Scientist: The target is a DHHA1 domain-containing protein from Verrucomicrobiota: MVAVFFEELPDGKVRVSMRSKNEKVNVCAICEKFGGGGHVLAAGARVRGTLAEVEKKVLEEVRDIVGRNS

The starting antibody Fv, numbered sequentially along each chain, is: VH: QVQLVQSGAEVKKPGSSVKVSCKASGGSSSNYAISWVRQAPGQGLEWMGGIIVKFGTANYAQKFQGRVTITADESTSTAYMELSSLRSEDTAVYYCARESKSVRIGDDLTLYIPTIWGQGTTVTVSS VL: QSALTQPASVSASPGQSITISCTGTSSDVDIDLGVSWYQQHPGKAPKLLIFDFDFRASGVSHRFSGSKSGNTASLTISGLQAEDEADYYCASFDSNRNPVFGTGTKVTVL

A model of the two together, with the target as the first chain:
Amino acid sequence: MVAVFFEELPDGKVRVSMRSKNEKVNVCAICEKFGGGGHVLAAGARVRGTLAEVEKKVLEEVRDIVGRNS
Amino acid sequence: QVQLVQSGAEVKKPGSSVKVSCKASGGSSSNYAISWVRQAPGQGLEWMGGIIVKFGTANYAQKFQGRVTITADESTSTAYMELSSLRSEDTAVYYCARESKSVRIGDDLTLYIPTIWGQGTTVTVSS
Amino acid sequence: QSALTQPASVSASPGQSITISCTGTSSDVDIDLGVSWYQQHPGKAPKLLIFDFDFRASGVSHRFSGSKSGNTASLTISGLQAEDEADYYCASFDSNRNPVFGTGTKVTVL
Repeated sequence: MVAVFFEELPDGKVRVSMRSKNEKVNVCAICEKFGGGGHVLAAGARVRGTLAEVEKKVLEEVRDIVGRNS
Repeated sequence: QVQLVQSGAEVKKPGSSVKVSCKASGGSSSNYAISWVRQAPGQGLEWMGGIIVKFGTANYAQKFQGRVTITADESTSTAYMELSSLRSEDTAVYYCARESKSVRIGDDLTLYIPTIWGQGTTVTVSS
Repeated sequence: QSALTQPASVSASPGQSITISCTGTSSDVDIDLGVSWYQQHPGKAPKLLIFDFDFRASGVSHRFSGSKSGNTASLTISGLQAEDEADYYCASFDSNRNPVFGTGTKVTVL
């Protein structure tokens, strides 16, 4: 359904990248909630926090959306 | 701190098979993908295939379909690539590479970019 | 020919800037899914420089920057130094979302 990738950045941020093969899971809309954007099937955001904090916040949103569309 | 360590160099005869291992250390998550990329002498990088360890399902480049088998052992954090029916043009350095920390939700087989690379394994095919 | 085309070679003197292009030339490649850049010194594994068009990987010099315009991504190396002499590859994705590498560019520092 969705793949989410995390890369730590300088200055206490994490780059979040998302990929989906299913337009019903609009990863651009998800990333916009975190100040990012992109393509409906490939998007990203820079999210302030530690890797663990960002992972938790982002995956909660993704799981909620995937659960609604499964 | 994740490092990928590959098995040593191999010299093979045409028609045989080679199996290269790739062990991850310093990290321990099954929710990631390992890609295999080769490079013939003086040539560019060529993606061969990849596996999402959690699902055990591999994707292969069309060129290698039927000759390459990619597997993973979650318990040892080791991925394997086996290439059969070797020819002289299979002489190359074979790299394993892992994507950034990732989480997949559902059974999506989407791969991401290789970020952490092994040291490479030289395979020489000669008669 | 690869679906991601790069110039075969680029050369410049120390201190100059160079730009390496990476163009999607096939319907099977969609660079809108992201472009990354790798540096490879002889005998070494590739090293990730840039991902998602313009994000610099950890520990990579600010002399390396990426951009995208239309169907072309670019890597710029400013303040060229001797250690920048290497092969450079872009990468993106095919229609099945599998990685695809560009043709590679040899950078020579004069």

Colleague: All structures and binding effects here are a model's predictions, presumably reasonable but not measured.

Scientist: Any predicted binding penalty from H:Lys101Pro with H:Thr115Tyr?

Colleague: None; it's a large bonus, making this the incumbent. In heavy-chain loop CDR-H3, proline gives up lysine's salt bridge to target Glu55, keeps the backbone hydrogen bond to Phe6, and nestles against Phe6 and Leu51. (Unprefixed residues are the target's.) H:Tyr115 lies against Glu7 and hydrogen-bonds to it, where threonine made no lasting contact. The pose also shifts, so credit is hard to divide.

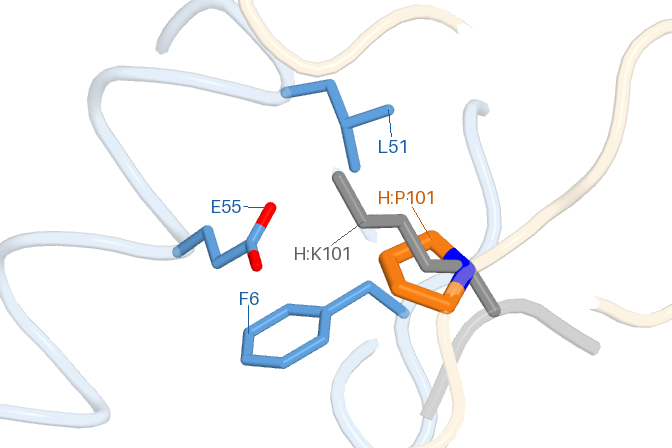
H:Lys101Pro beside Phe6, Leu51 and Glu55, with the old side chain gray, the new orange and the target blue. Dashes in these pictures mark polar contacts in a single prediction; only those that persist from model to model count as bonds in the text.

Scientist: Up, down, or flat: modelled binding after H:Tyr115Asn?

Colleague: Down. Asparagine only grazes Glu7, probably being too short to replace tyrosine's packing and hydrogen bond.

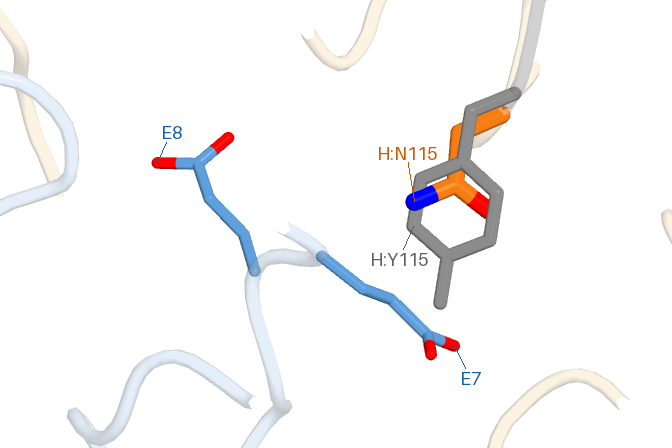
H:Tyr115Asn beside Glu7 and Glu8.

Scientist: Weaker or stronger in the predictions: the candidate with H:Tyr115Asp?

Colleague: Much weaker, with no reliable pose. Aspartate removes the ring and would put negative charge near Glu7, plausibly adding repulsion.

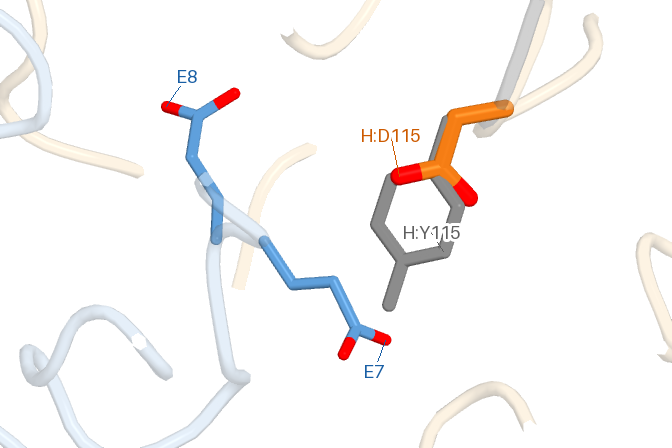
H:Tyr115Asp, laid onto the incumbent's pose, beside Glu7 and Glu8.

Scientist: How's predicted binding affected by H:Ser28Gly, H:Ser30Leu and L:Phe55Tyr?

Colleague: Negatively. The CDR-H1 serines brushed Thr50 and Ala52; their replacements make no stable contact. In CDR-L2, tyrosine still rests on Ser17 and Arg19, and trades packing on Met18 for a hydrogen bond to its backbone. These contacts don't clearly explain the decline.

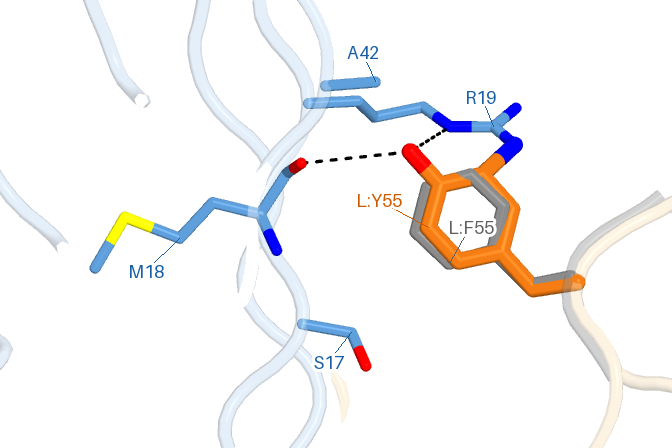
L:Phe55Tyr beside Ser17, Met18, Arg19 and Ala42.

Scientist: Does modelled binding survive H:Ser100Arg intact?

Colleague: No, it weakens sharply, and the pose becomes uncertain. Serine sits against Phe5 and hydrogen-bonds to the Phe6 backbone. Arginine is probably too bulky so near that strand.

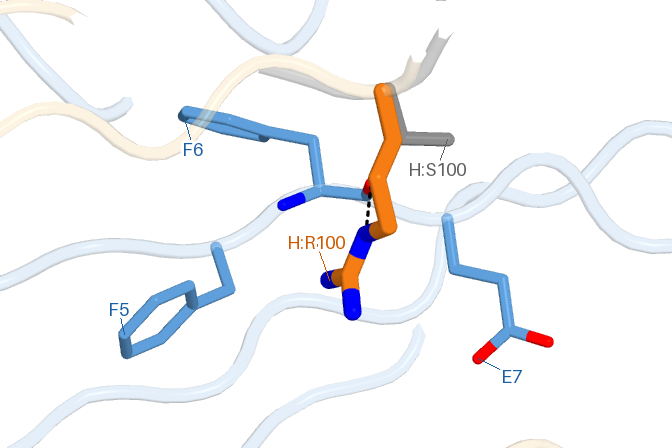
H:Ser100Arg beside Phe5, Phe6 and Glu7.

Scientist: Is the candidate with H:Pro101Lys, H:Ser102Arg and H:Tyr115Asn expected to hold on as well as the incumbent?

Colleague: No, far less well, with no dependable pose. It removes the proline against Leu51 and the tyrosine against Glu7, and adds charge near hydrophobic Val4 and Phe5. Only the asparagine is separately shown to cost something.

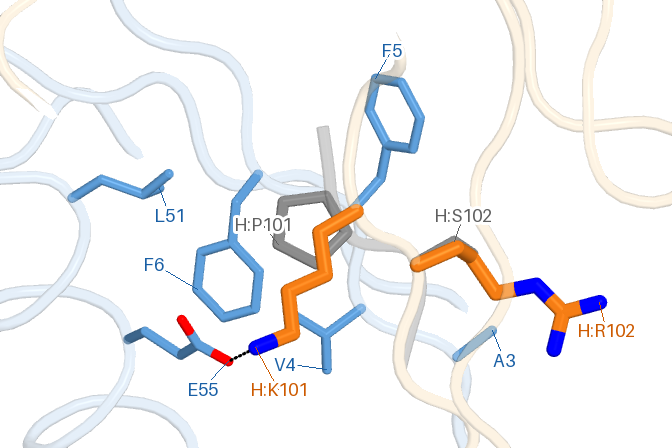
H:Pro101Lys and H:Ser102Arg beside Val4, Phe5, Phe6, Leu51 and Glu55.

Scientist: Any computed penalty from H:Ser102Leu?

Colleague: None; it's a bonus, and becomes the incumbent. Serine only skimmed Val4 and Phe5, whereas leucine presses against Phe5. Covering that aromatic ring apparently outweighs light-chain contacts lost at Ser17, Met18 and Arg19.

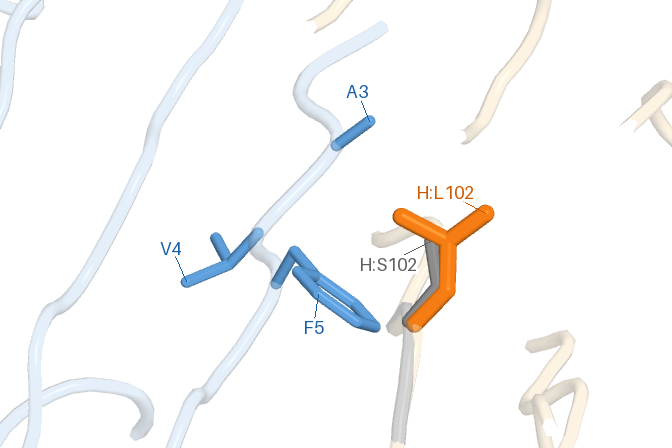
H:Ser102Leu beside Ala3, Val4 and Phe5.

Scientist: Up, down, or flat: predicted binding after H:Tyr32Ser and H:Ile105Val?

Colleague: Up, so both carry forward. Neither residue at H:32 makes a persistent contact. H:Val105 keeps the backbone bond to Val2 and contacts with Val62 and Arg63, exchanging packing on Val2 for Val66. The smaller side chain may suit that helix, but its contribution isn't isolated. L:Leu48 also gains contact with Phe5.

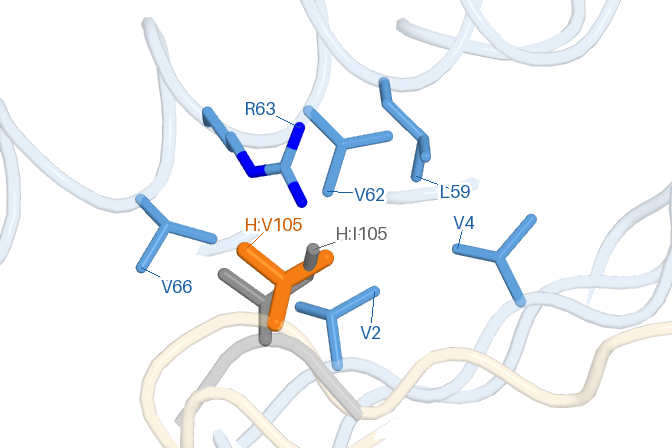
H:Ile105Val beside Val2, Val62, Arg63 and Val66.

Scientist: Weaker or stronger, as modelled: H:Asn31Glu, H:Val103Met and L:Phe55Lys together?

Colleague: Much weaker, without a trustworthy pose. H:Val103 pairs with the Val4 backbone and touches Leu59, where methionine may crowd. The glutamate could repel Glu55, and the lysine Arg19. Any of them might be responsible.

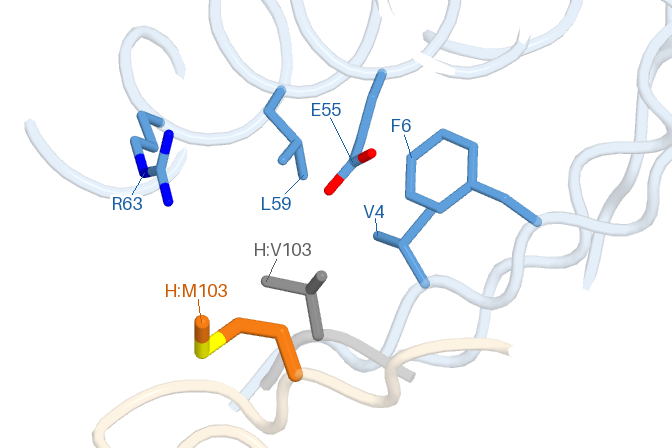
H:Val103Met, laid onto the incumbent's pose, beside Val4, Phe6 and Leu59.

Scientist: How do H:Ser100Gly and H:Leu102Met affect predicted binding?

Colleague: Very negatively. Methionine still covers Phe5, but glycine loses serine's packing there and its bond to Phe6. H:Tyr115 also trades its Glu7 hydrogen bond for one to the Glu8 backbone. Glycine may loosen the loop, though methionine could share the blame.

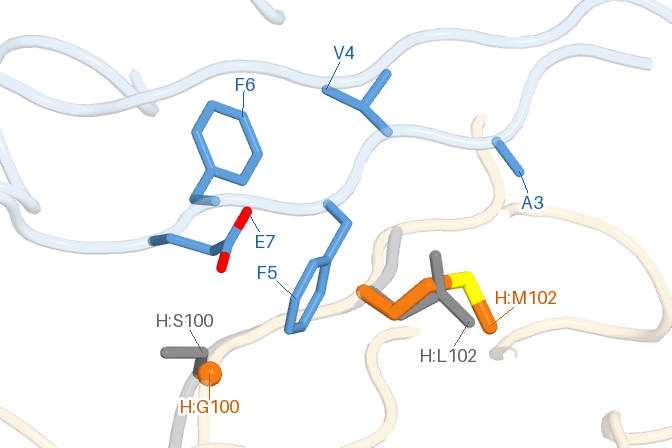
H:Ser100Gly and H:Leu102Met beside Val4, Phe5, Phe6 and Glu7.

Scientist: Does computed binding survive H:Ile116Tyr with L:Asp54Asn intact?

Colleague: No, it weakens. Tyrosine packs against Glu8 and bonds to its backbone, where isoleucine hardly reached, but H:Arg98 loses its packing there. Asparagine reduces a salt bridge with Arg19 to a hydrogen bond. Those losses may outweigh the gain.

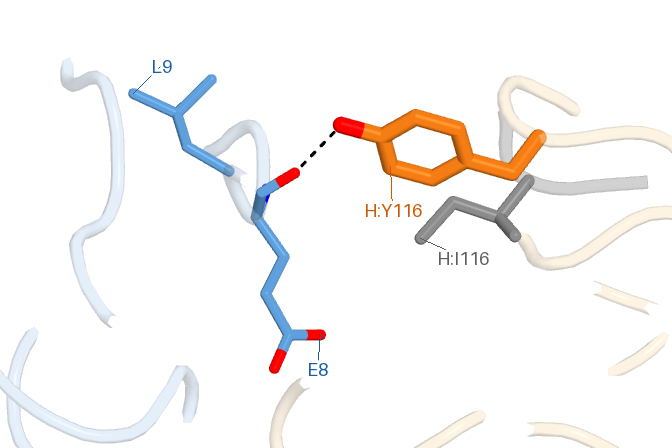
H:Ile116Tyr beside Glu8 and Leu9.

Scientist: With H:Ser29Leu and H:Tyr115Asp, is the candidate predicted to hold on as well?

Colleague: No, less well. Leucine loses serine's faint contact with Leu51 and Ala52. Aspartate touches Phe5 but forfeits tyrosine's bond to Glu7 and sits near that like charge, supporting the idea of repulsion.

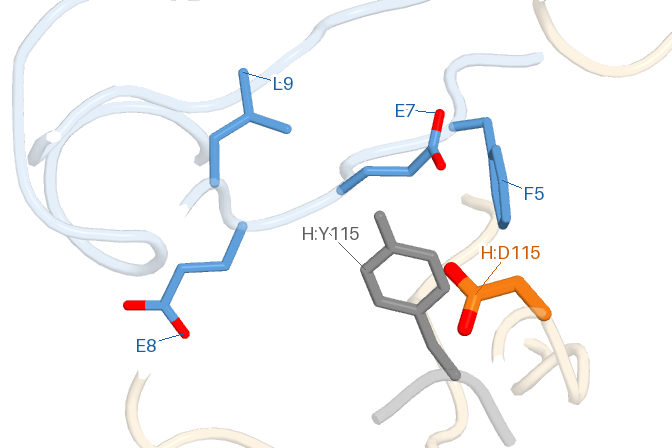
H:Tyr115Asp beside Phe5, Glu7 and Glu8.

Scientist: Any modelled penalty from H:Pro101Lys, H:Tyr115Ala and L:Arg97Gly?

Colleague: Yes, a large one. Lysine regains the Glu55 salt bridge but loses proline's packing on Phe6 and Leu51. Alanine abandons Glu7, while L:97 has no lasting contact either way. The salt bridge apparently can't offset the combined losses.

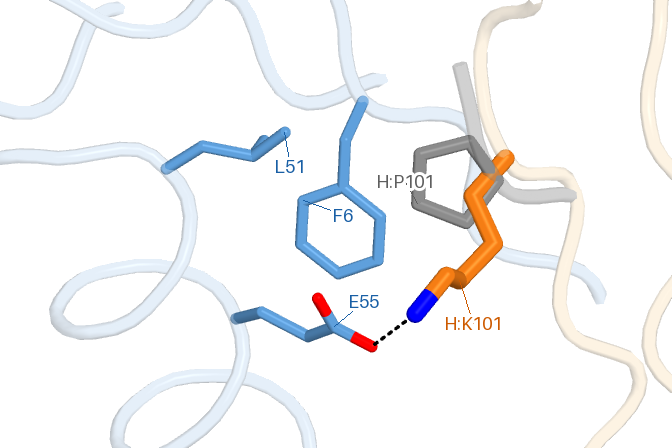
H:Pro101Lys beside Phe6, Leu51 and Glu55.

Scientist: Up, down, or flat: expected binding after H:Glu99Leu, H:Arg104Tyr and L:Phe55Met?

Colleague: Up, giving a new incumbent. H:Tyr104 lies against Ala3, which arginine only brushed. H:99 stays without a stable contact, and L:Met55 retains only Arg19 of phenylalanine's three partners. The tyrosine is a plausible contributor, but all three change together.

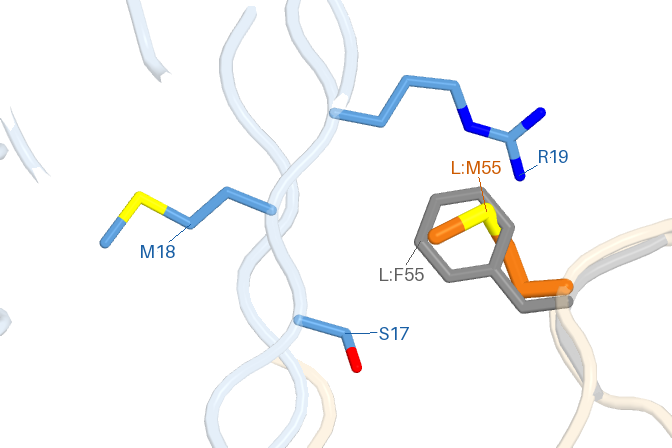
L:Phe55Met beside Ser17, Met18 and Arg19.

Scientist: Weaker or stronger in the predictions: the candidate with H:Tyr104Gln?

Colleague: Much weaker. Glutamine still touches Ala3, yet H:Pro101 loses Leu51 and H:Tyr115 loses its hydrogen bond to Glu7. The ring may help seat the whole loop.

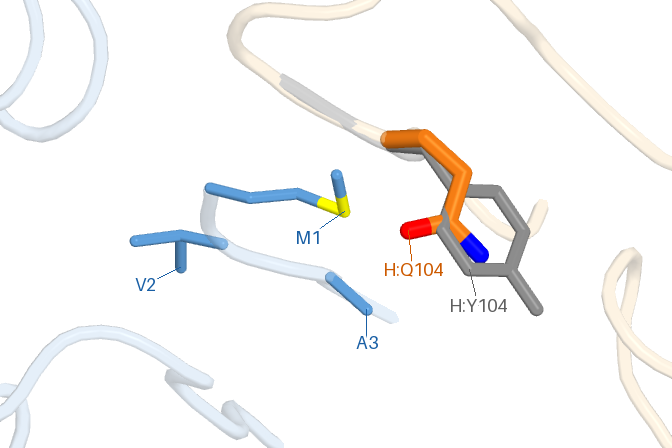
H:Tyr104Gln beside Met1, Val2 and Ala3.

Scientist: Which design comes out best?

Colleague: The incumbent carrying H:Tyr32Ser, H:Glu99Leu, H:Lys101Pro, H:Ser102Leu, H:Arg104Tyr, H:Ile105Val, H:Thr115Tyr and L:Phe55Met, predicted to bind far better than the start, with a confident interface.

Its sequence is: VH: QVQLVQSGAEVKKPGSSVKVSCKASGGSSSNSAISWVRQAPGQGLEWMGGIIVKFGTANYAQKFQGRVTITADESTSTAYMELSSLRSEDTAVYYCARLSPLVYVGDDLTLYIPYIWGQGTTVTVSS VL: QSALTQPASVSASPGQSITISCTGTSSDVDIDLGVSWYQQHPGKAPKLLIFDFDMRASGVSHRFSGSKSGNTASLTISGLQAEDEADYYCASFDSNRNPVFGTGTKVTVL

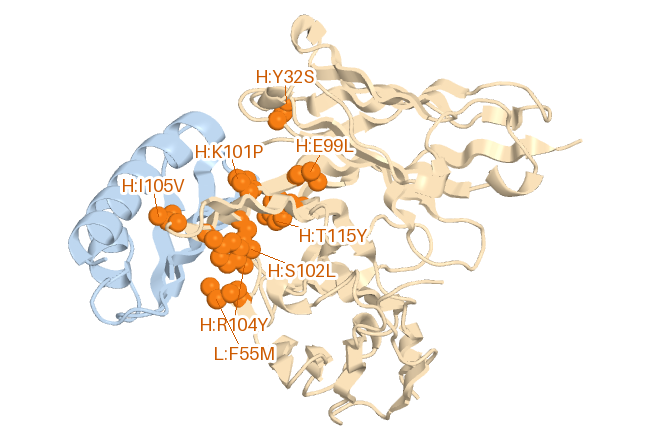
The final complex, target pale blue and binder pale orange, with side chains that differ from the start as orange spheres.

Scientist: What does this target want from a binder?

Colleague: The predictions favor a CDR-H3 that runs along the target's first strand, with H:101, H:103 and H:105 bonding backbone to backbone with Phe6, Val4 and Val2. Compact nonpolar side chains there, proline and two valines, meet the helix residues Leu51, Leu59, Val62 and Val66. Phe5 favors hydrophobic cover from H:Leu102, beside a small serine at H:100. Tyrosines suit H:104, over Ala3, and H:115, against Glu7.

Around that core, the favored design pairs H:Arg98 with Glu8, and L:Asp52 and L:Asp54 with Arg19. The predictions argue against arginine at H:100, negative charge beside Glu7, and smaller polar replacements for either tyrosine. More tentatively, since these swaps come with others, avoid glycine at H:100, lysine at H:101 and neutralizing L:Asp54.